# Minibinder design against anti-sigma F factor

The target was anti-sigma F factor from Syntrophomonadaceae, a member of a protein family that regulates bacterial sporulation. The site was a mostly helical surface, with a hydrophobic patch bordered by charged side chains.

Target sequence: MSIVNYVRFEFPSLPENVSFARSCVGAFVSQLNCTLDDIEEIKLVVSEAVSNCIIHGYENRNDGKIEIIASLLDDRSLELTVKDYGKGIENLEQAMQPSYSSDPNRMGLGFTFMKSFMDEMEISTQPHEGTSVLLKRHFLNRDRQAYA

Starting binder, 94 residues: MSLRDSLRRLLRRLFLSLYARRFNGGGDDEESEEEDRVFVGKILVRLFERNPELAQNPEVRRELIEAFAEEFGFDEDEVREIRRQAAELAARRQ

Co-folded model of the target and the binder:
Amino acid sequence: MSIVNYVRFEFPSLPENVSFARSCVGAFVSQLNCTLDDIEEIKLVVSEAVSNCIIHGYENRNDGKIEIIASLLDDRSLELTVKDYGKGIENLEQAMQPSYSSDPNRMGLGFTFMKSFMDEMEISTQPHEGTSVLLKRHFLNRDRQAYA
Amino acid sequence: MSLRDSLRRLLRRLFLSLYARRFNGGGDDEESEEEDRVFVGKILVRLFERNPELAQNPEVRRELIEAFAEEFGFDEDEVREIRRQAAELAARRQ
């Protein structure tokens, strides 16, 4: 088994839960021997991922479910899944465009920001069934390797 | 809606935790404010590093740098340095 620890929680698509979610994941990631900047970067990713659920998945409705699973793996990786059950993404290729989008909410810019802080990003989506974003980041412990 | 307006909305959403931290715990501490600007500047450079097409498009590059500078109060020397780093990254081959 490669999973060392995990947390799983869910909450309604209330805007105030963006702060709650990023604080929860930030505290969880602090278990890794990583920098404060690393933790702040993960908080940015969580904030954007949850905001996408609220704004795009649920169109600012407050009664949608958002699920987060954060897993620490034995190779010092964080695996983060953020899932909604909203309207999904009709044209994922267009939504993933890194530089510009005709969508007033600029979904592509948000995905570009999340990719900038993570090693992997995978989006699973079906129209009317929701969207799941899987994010993975490996945290090198060069100080530990240098001493071992 | 302009690219600048969209970027500023995104930045406010992305960096909400920095604003909340300053209001709830930090106050108007010059060292904390400088630390935030340093962190945000690193984020902008990393964005260009991981996404060269943003640095290679002069309009997008300018709009990103100016949106960050407006939102976080970069001075002219900070903007010039970030612009220089972005130009170097834009020149790199993939």
């Amino acid at each position: 088994m490669s999973i060392v620890n995990y947390v799983r929680f869910e909450f309604p698509s209330l805007p105030e839960n963006v702060s709650f979610a990023r604080s929860c994941v930030g505290a969880f990631v602090s278990q890794l021997n990583c920098t404060l900047d690393d933790i702040e970067e993960i908080k940015l990713v969580v904030s954007e991922a949850v905001s996408n659920c609220i704004i795009h998945g649920y169109e600012n409705r407050n009664d949608g479910k958002i699920e987060i699973i954060a897993s620490l793996l034995d190779d010092r990786s964080l695996e983060l899944t953020v899932k909604d059950y909203g309207k999904g993404i009709e044209n994922l290729e267009q939504a993933m465009q890194p530089s510009y989008s005709s969508d007033p909410n600029r979904m592509g810019l948000g995905f570009t920001f999340m990719k900038s802080f993570m090693d992997e990003m995978e989006i699973s989506t079906q129209p009317h069934e929701g969207t799941s974003v899987l994010l993975k980041r490996h945290f090198l412990n060069r100080d530990r390797q240098a001493y071992a | 809606m302009s690219l600048r307006d969209s970027l500023r909305r995104l930045l406010r959403r992305l960096f909400l935790s920095l604003y909340a931290r300053r209001f709830n715990g930090g106050g108007d501490d010059e060292e904390s404010e400088e630390e935030d600007r340093v962190f945000v500047g690193k984020i902008l450079v990393r964005l260009f590093e991981r996404n060269p097409e943003l640095a290679q498009n002069p309009e997008v590059r300018r709009e990103l740098i100016e949106a960050f500078a407006e939102e976080f109060g970069f001075d002219e020397d900070e903007v010039r340095e970030i612009r220089r780093q972005a130009a170097e990254l834009a020149a790199r081959r993939q």

The binder's first two helices lay across target Leu44, Leu109, Phe113 and Phe117, next to acidic Asp37, Glu41 and Glu48. Each trial mutated the best binder so far, called the reference, and was compared with it. All structures and outcomes here are model predictions, untested by experiment.

## 1. Positions 6 and 51

Mutating Ser6 to Asn and Asn51 to Pro lowered computed binding. Ser6 had hydrogen-bonded to target Arg106, whereas Asn6 only grazed that region. Pro51 packed against target Thr112 and Ser116 but lacked Asn51's hydrogen bond to the latter. Either loss may have mattered, and a new salt bridge from binder Glu53 to target Lys115 did not rescue the pair.

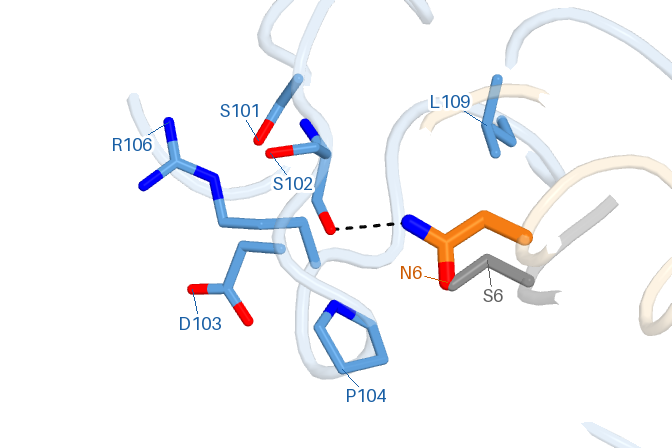
Ser6 to Asn near target Arg106 and Leu109, with the old side chain gray, the new one orange and target residues blue. Here and below, any dashes link polar atoms that lie close in one sampled model; the description keeps to bonds found in a majority of the models.

## 2. Position 46

Arg46 to Tyr came out behind in the prediction. On the second helix, tyrosine kept arginine's packing against target Phe117 and its hydrogen bond to the target's Ser116 backbone. Being neutral, it gave up the salt bridge to target Glu41, the likely cost. Binder Phe39 and Ile43 also lost contact with target Leu44.

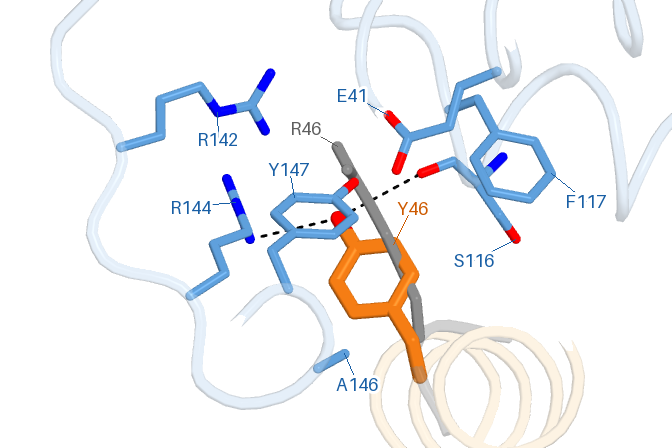
Arg46 to Tyr beside target Glu41, Ser116 and Phe117.

## 3. Positions 46 and 47

With Arg46 to Lys and Leu47 to Phe, computed binding went up. Lysine preserved the salt bridge to target Glu41 and the packing on Phe117, though not the backbone hydrogen bond. Leu47 had touched only target Phe113, while the broader ring also reached Thr112 and Ser116. This trial could not apportion the credit, and both mutations entered the reference.

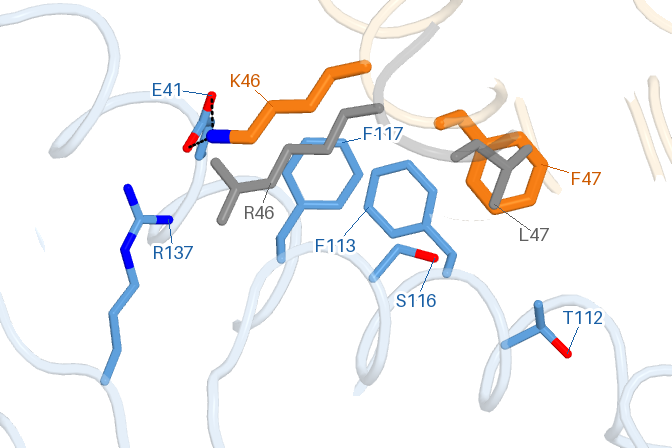
Arg46 to Lys and Leu47 to Phe with target Glu41, Thr112, Phe113, Ser116 and Phe117.

## 4. Positions 10 and 46

Leu10 to Ser together with Lys46 to Phe fell far behind in the prediction. The complex could not be modelled reliably, so the new contacts were unknown. Serine removed a hydrophobic partner for target Leu109, and phenylalanine removed the charge that paired with target Glu41. Either could have been responsible.

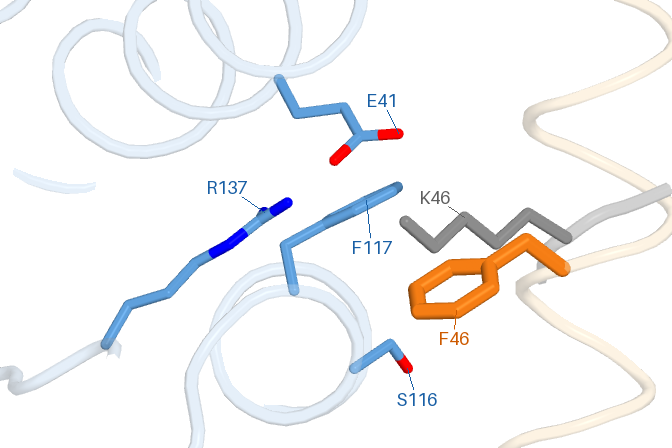
Lys46 to Phe near target Glu41, Phe117 and Arg137.

## 5. Positions 14 and 15

Computed binding dropped sharply with Leu14 to Tyr and Phe15 to Val, both on the first helix. Leu14 had nestled against target Leu44, Glu48 and Phe113, but tyrosine retained only Leu44. Valine lost Phe15's hold on that same target leucine. The binder shifted position, and its Leu10 left target Leu109, suggesting a disturbance along the helix.

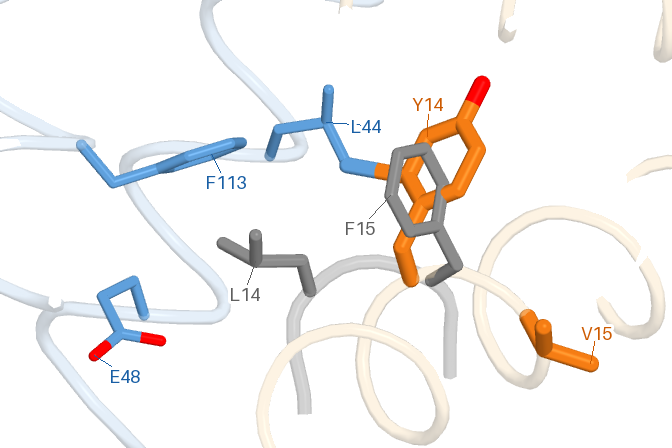
Leu14 to Tyr and Phe15 to Val facing target Leu44, Glu48 and Phe113.

## 6. Position 15

Phe15 to Ile alone also sent computed binding far down. Like valine, isoleucine made no lasting contact with the target, so these shorter, branched side chains apparently could not replace the ring against target Leu44. A new salt bridge between binder Arg21 and target Glu40 did not compensate.

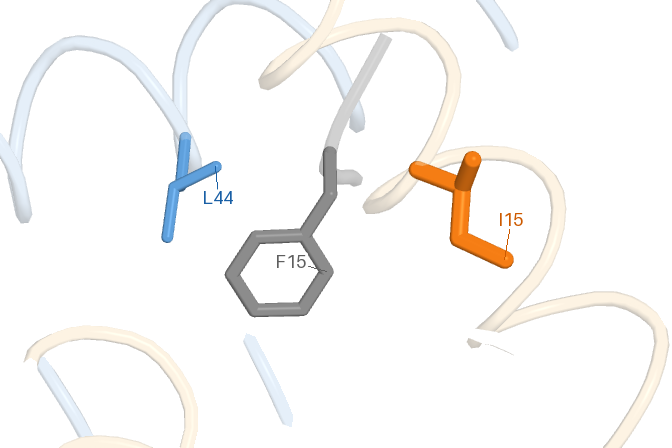
Phe15 to Ile opposite target Leu44.

## 7. Position 2

Ser2 to Gly left computed binding essentially unchanged. Both residues merely brushed target Ser102 from the binder's N-terminal loop, so there was probably little to lose. The reference kept serine.

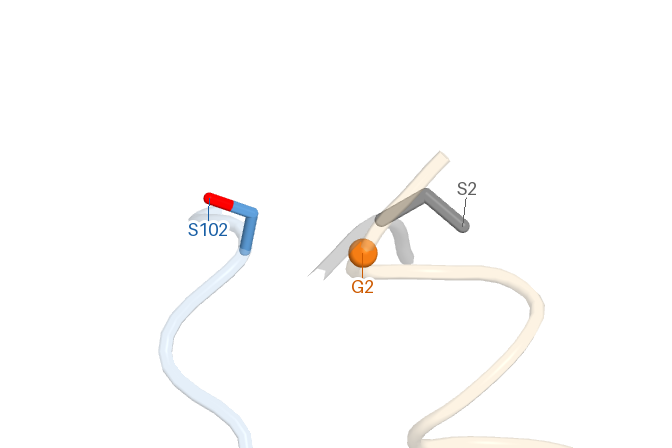
Ser2 to Gly near target Ser102.

## 8. Position 50

For Arg50 to Gly, computed binding went down. Arginine had packed against target Ser116 and hydrogen-bonded to its backbone. Glycine hardly touched it, and binder Phe47 lost contact with that serine too. The missing side chain probably mattered, and glycine may also have loosened the end of the second helix.

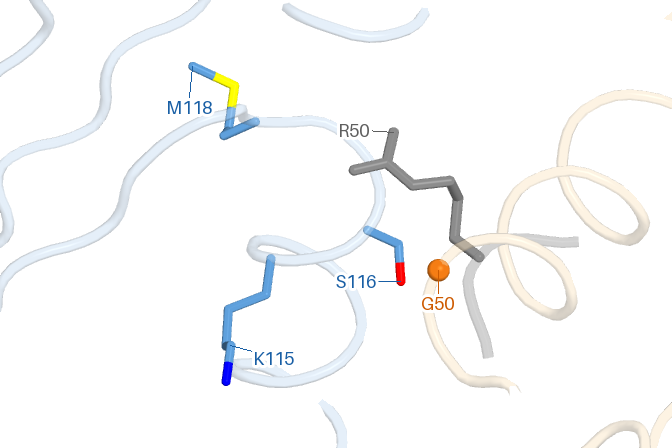
Arg50 to Gly beside target Lys115, Ser116 and Met118.

## 9. Position 17

Ser17 to Glu came out ahead in the prediction. Serine, on the first helix, had scarcely reached target Arg22. The longer, negatively charged glutamate packed against it and formed a salt bridge, which plausibly outweighed the contacts lost by binder Met1 and Leu3. Glu17 was carried forward in the new reference.

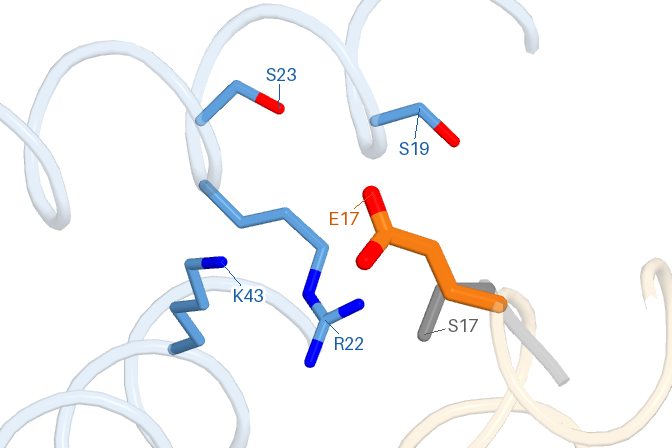
Ser17 to Glu near target Ser19, Arg22 and Ser23.

## 10. Positions 14 and 54

Combining Leu14 to Asp with Leu54 to Val caused a large fall in computed binding. No dependable binding arrangement emerged. Leu14 had packed against target Leu44 and Phe113, a poor setting for a negative charge, especially with target Glu48 nearby. Leu54, on the third helix, had no consistent target contact, making aspartate the likelier but unproven cause.

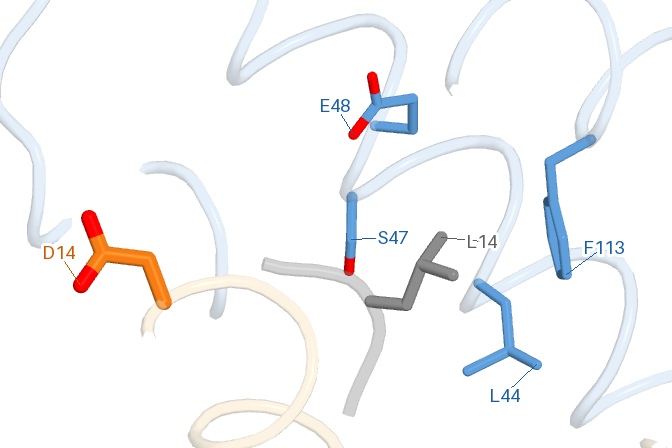
Leu14 to Asp, overlaid on the reference pose, with target Leu44, Glu48 and Phe113.

## 11. Positions 6 and 10

The variant with Ser6 to Glu and Leu10 to Tyr trailed far behind in the prediction. Glu6 packed against target Ser102, where serine had skimmed Pro104 and Leu109. Tyr10 kept leucine's contact with target Leu109, added Gly110 and hydrogen-bonded to Glu48. Although binder Phe47 lost touch with target Ser116, the contacts did not explain so large a drop.

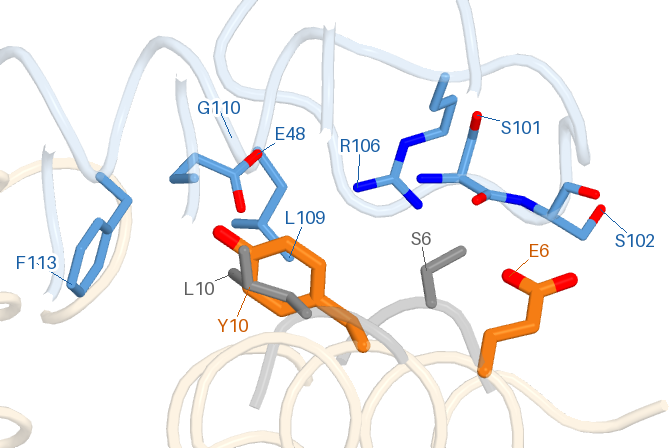
Ser6 to Glu and Leu10 to Tyr with target Glu48, Ser102, Leu109 and Gly110.

## 12. Position 47

Reverting Phe47 to Leu brought computed binding down. Leucine made only glancing contact with target Thr112, Phe113 and Ser116, where the ring had packed. This isolated a benefit of phenylalanine over leucine and suggested that it had contributed to the gain in trial 3.

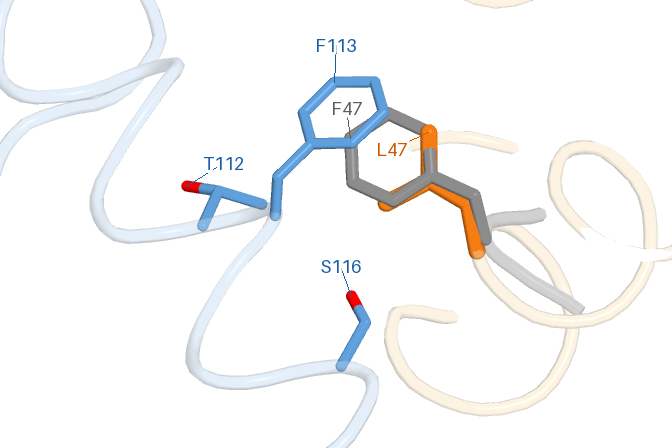
Phe47 to Leu facing target Thr112, Phe113 and Ser116.

## 13. Position 14

Leu14 to Tyr, this time alone, came out far behind in the prediction. Tyrosine touched target Glu48 and Phe113 and hydrogen-bonded to the Gly110 backbone, but abandoned Leu44. Binder Glu17 also stopped packing against target Arg22, and binder Ile43 against target Phe113. The bulkier, more polar ring seemed to fit this hydrophobic spot poorly.

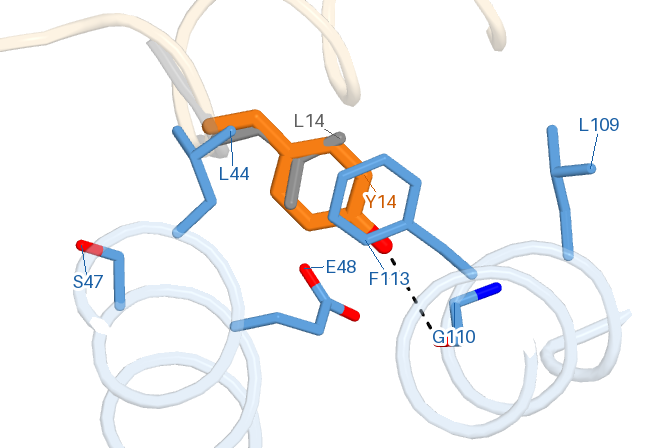
Leu14 to Tyr among target Leu44, Glu48, Gly110 and Phe113.

## 14. Positions 1 and 50

Computed binding held about level with Met1 to Gln and Arg50 to Lys. Met1 had only grazed target Pro104, and glutamine found no regular partner. Lysine still packed against target Ser116 without arginine's backbone hydrogen bond. Taken with the glycine result, this suggested that a long side chain mattered more than that bond. Neither mutation was kept.

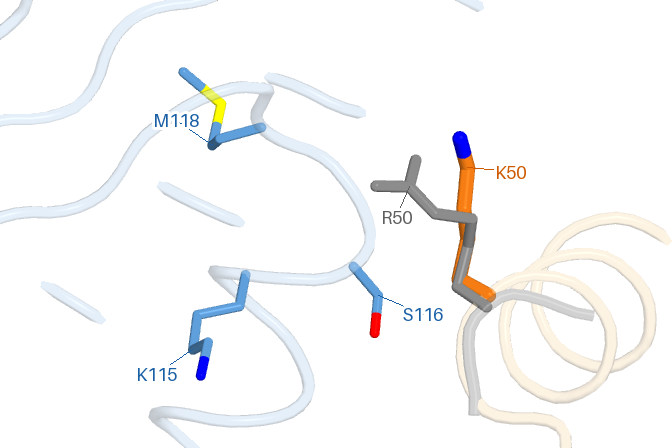
Arg50 to Lys beside target Lys115, Ser116 and Met118.

## 15. Position 47

Phe47 to Gln finished behind the reference in the prediction. Glutamine kept contact with target Phe113 and hydrogen-bonded to Ser116, but no longer packed on Thr112. Its polar amide may have been a poorer neighbor for the target's aromatic ring.

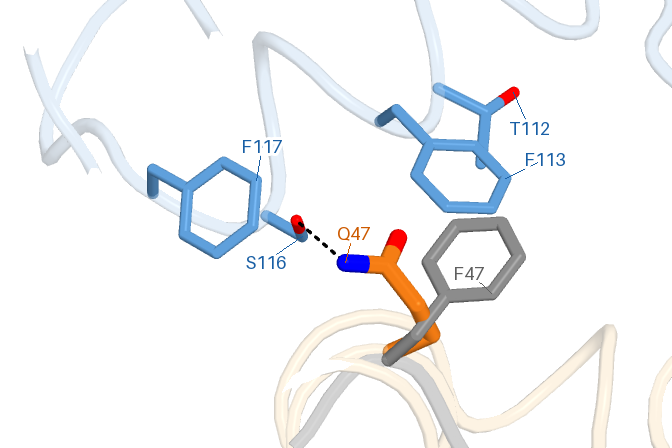
Phe47 to Gln near target Thr112, Phe113 and Ser116.

## 16. Position 47

With Phe47 to Val, computed binding stayed about the same. Of the ring's partners, valine retained only target Phe113, which binder Leu10 now touched too. Size alone therefore did not govern this position. The contacts did not fully explain why valine was tolerated, since the glutamine variant had rearranged similarly. Phe47 stayed.

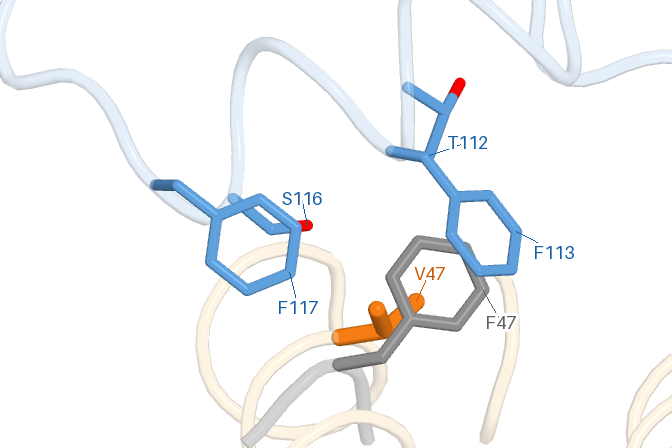
Phe47 to Val near target Thr112, Phe113 and Ser116.

## Final design

The best design was the reference from trial 9, carrying Ser17 to Glu, Arg46 to Lys and Leu47 to Phe. It came out far ahead of the starting binder in the prediction, with a confidently modelled interface.

Final sequence: MSLRDSLRRLLRRLFLELYARRFNGGGDDEESEEEDRVFVGKILVKFFERNPELAQNPEVRRELIEAFAEEFGFDEDEVREIRRQAAELAARRQ

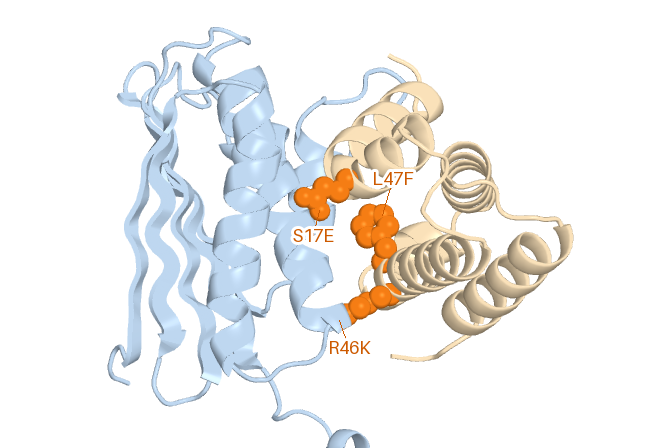
The final complex, with the target pale blue, the binder pale orange and side chains that differ from the start as orange spheres.

## What the target wants from a binder

The predictions favored a hydrophobic center, with binder Leu14 against target Leu44 and Phe113, and binder Phe15 against target Leu44. Position 47, facing target Phe113, did best with phenylalanine or valine. Binder Leu7, Leu10, Phe39 and Ile43 completed the packing, though none was mutated alone.

Around the edge, the predictions favored complementary charges: glutamate at binder position 17 for target Arg22, and lysine or arginine at 46 for target Glu41. A long side chain at 50 suited target Ser116. Binder Arg13 and Lys42 formed salt bridges with target Glu48 and Asp37, respectively, but were never varied.

The predictions argued against tyrosine at binder positions 14 or 46, isoleucine at 15, leucine or glutamine at 47, and glycine at 50. Aspartate at 14, valine at 15, and serine or tyrosine at 10 were also suspect, though tried only in pairs. An added hydrogen bond was no reason to give up well-fitted hydrophobic packing.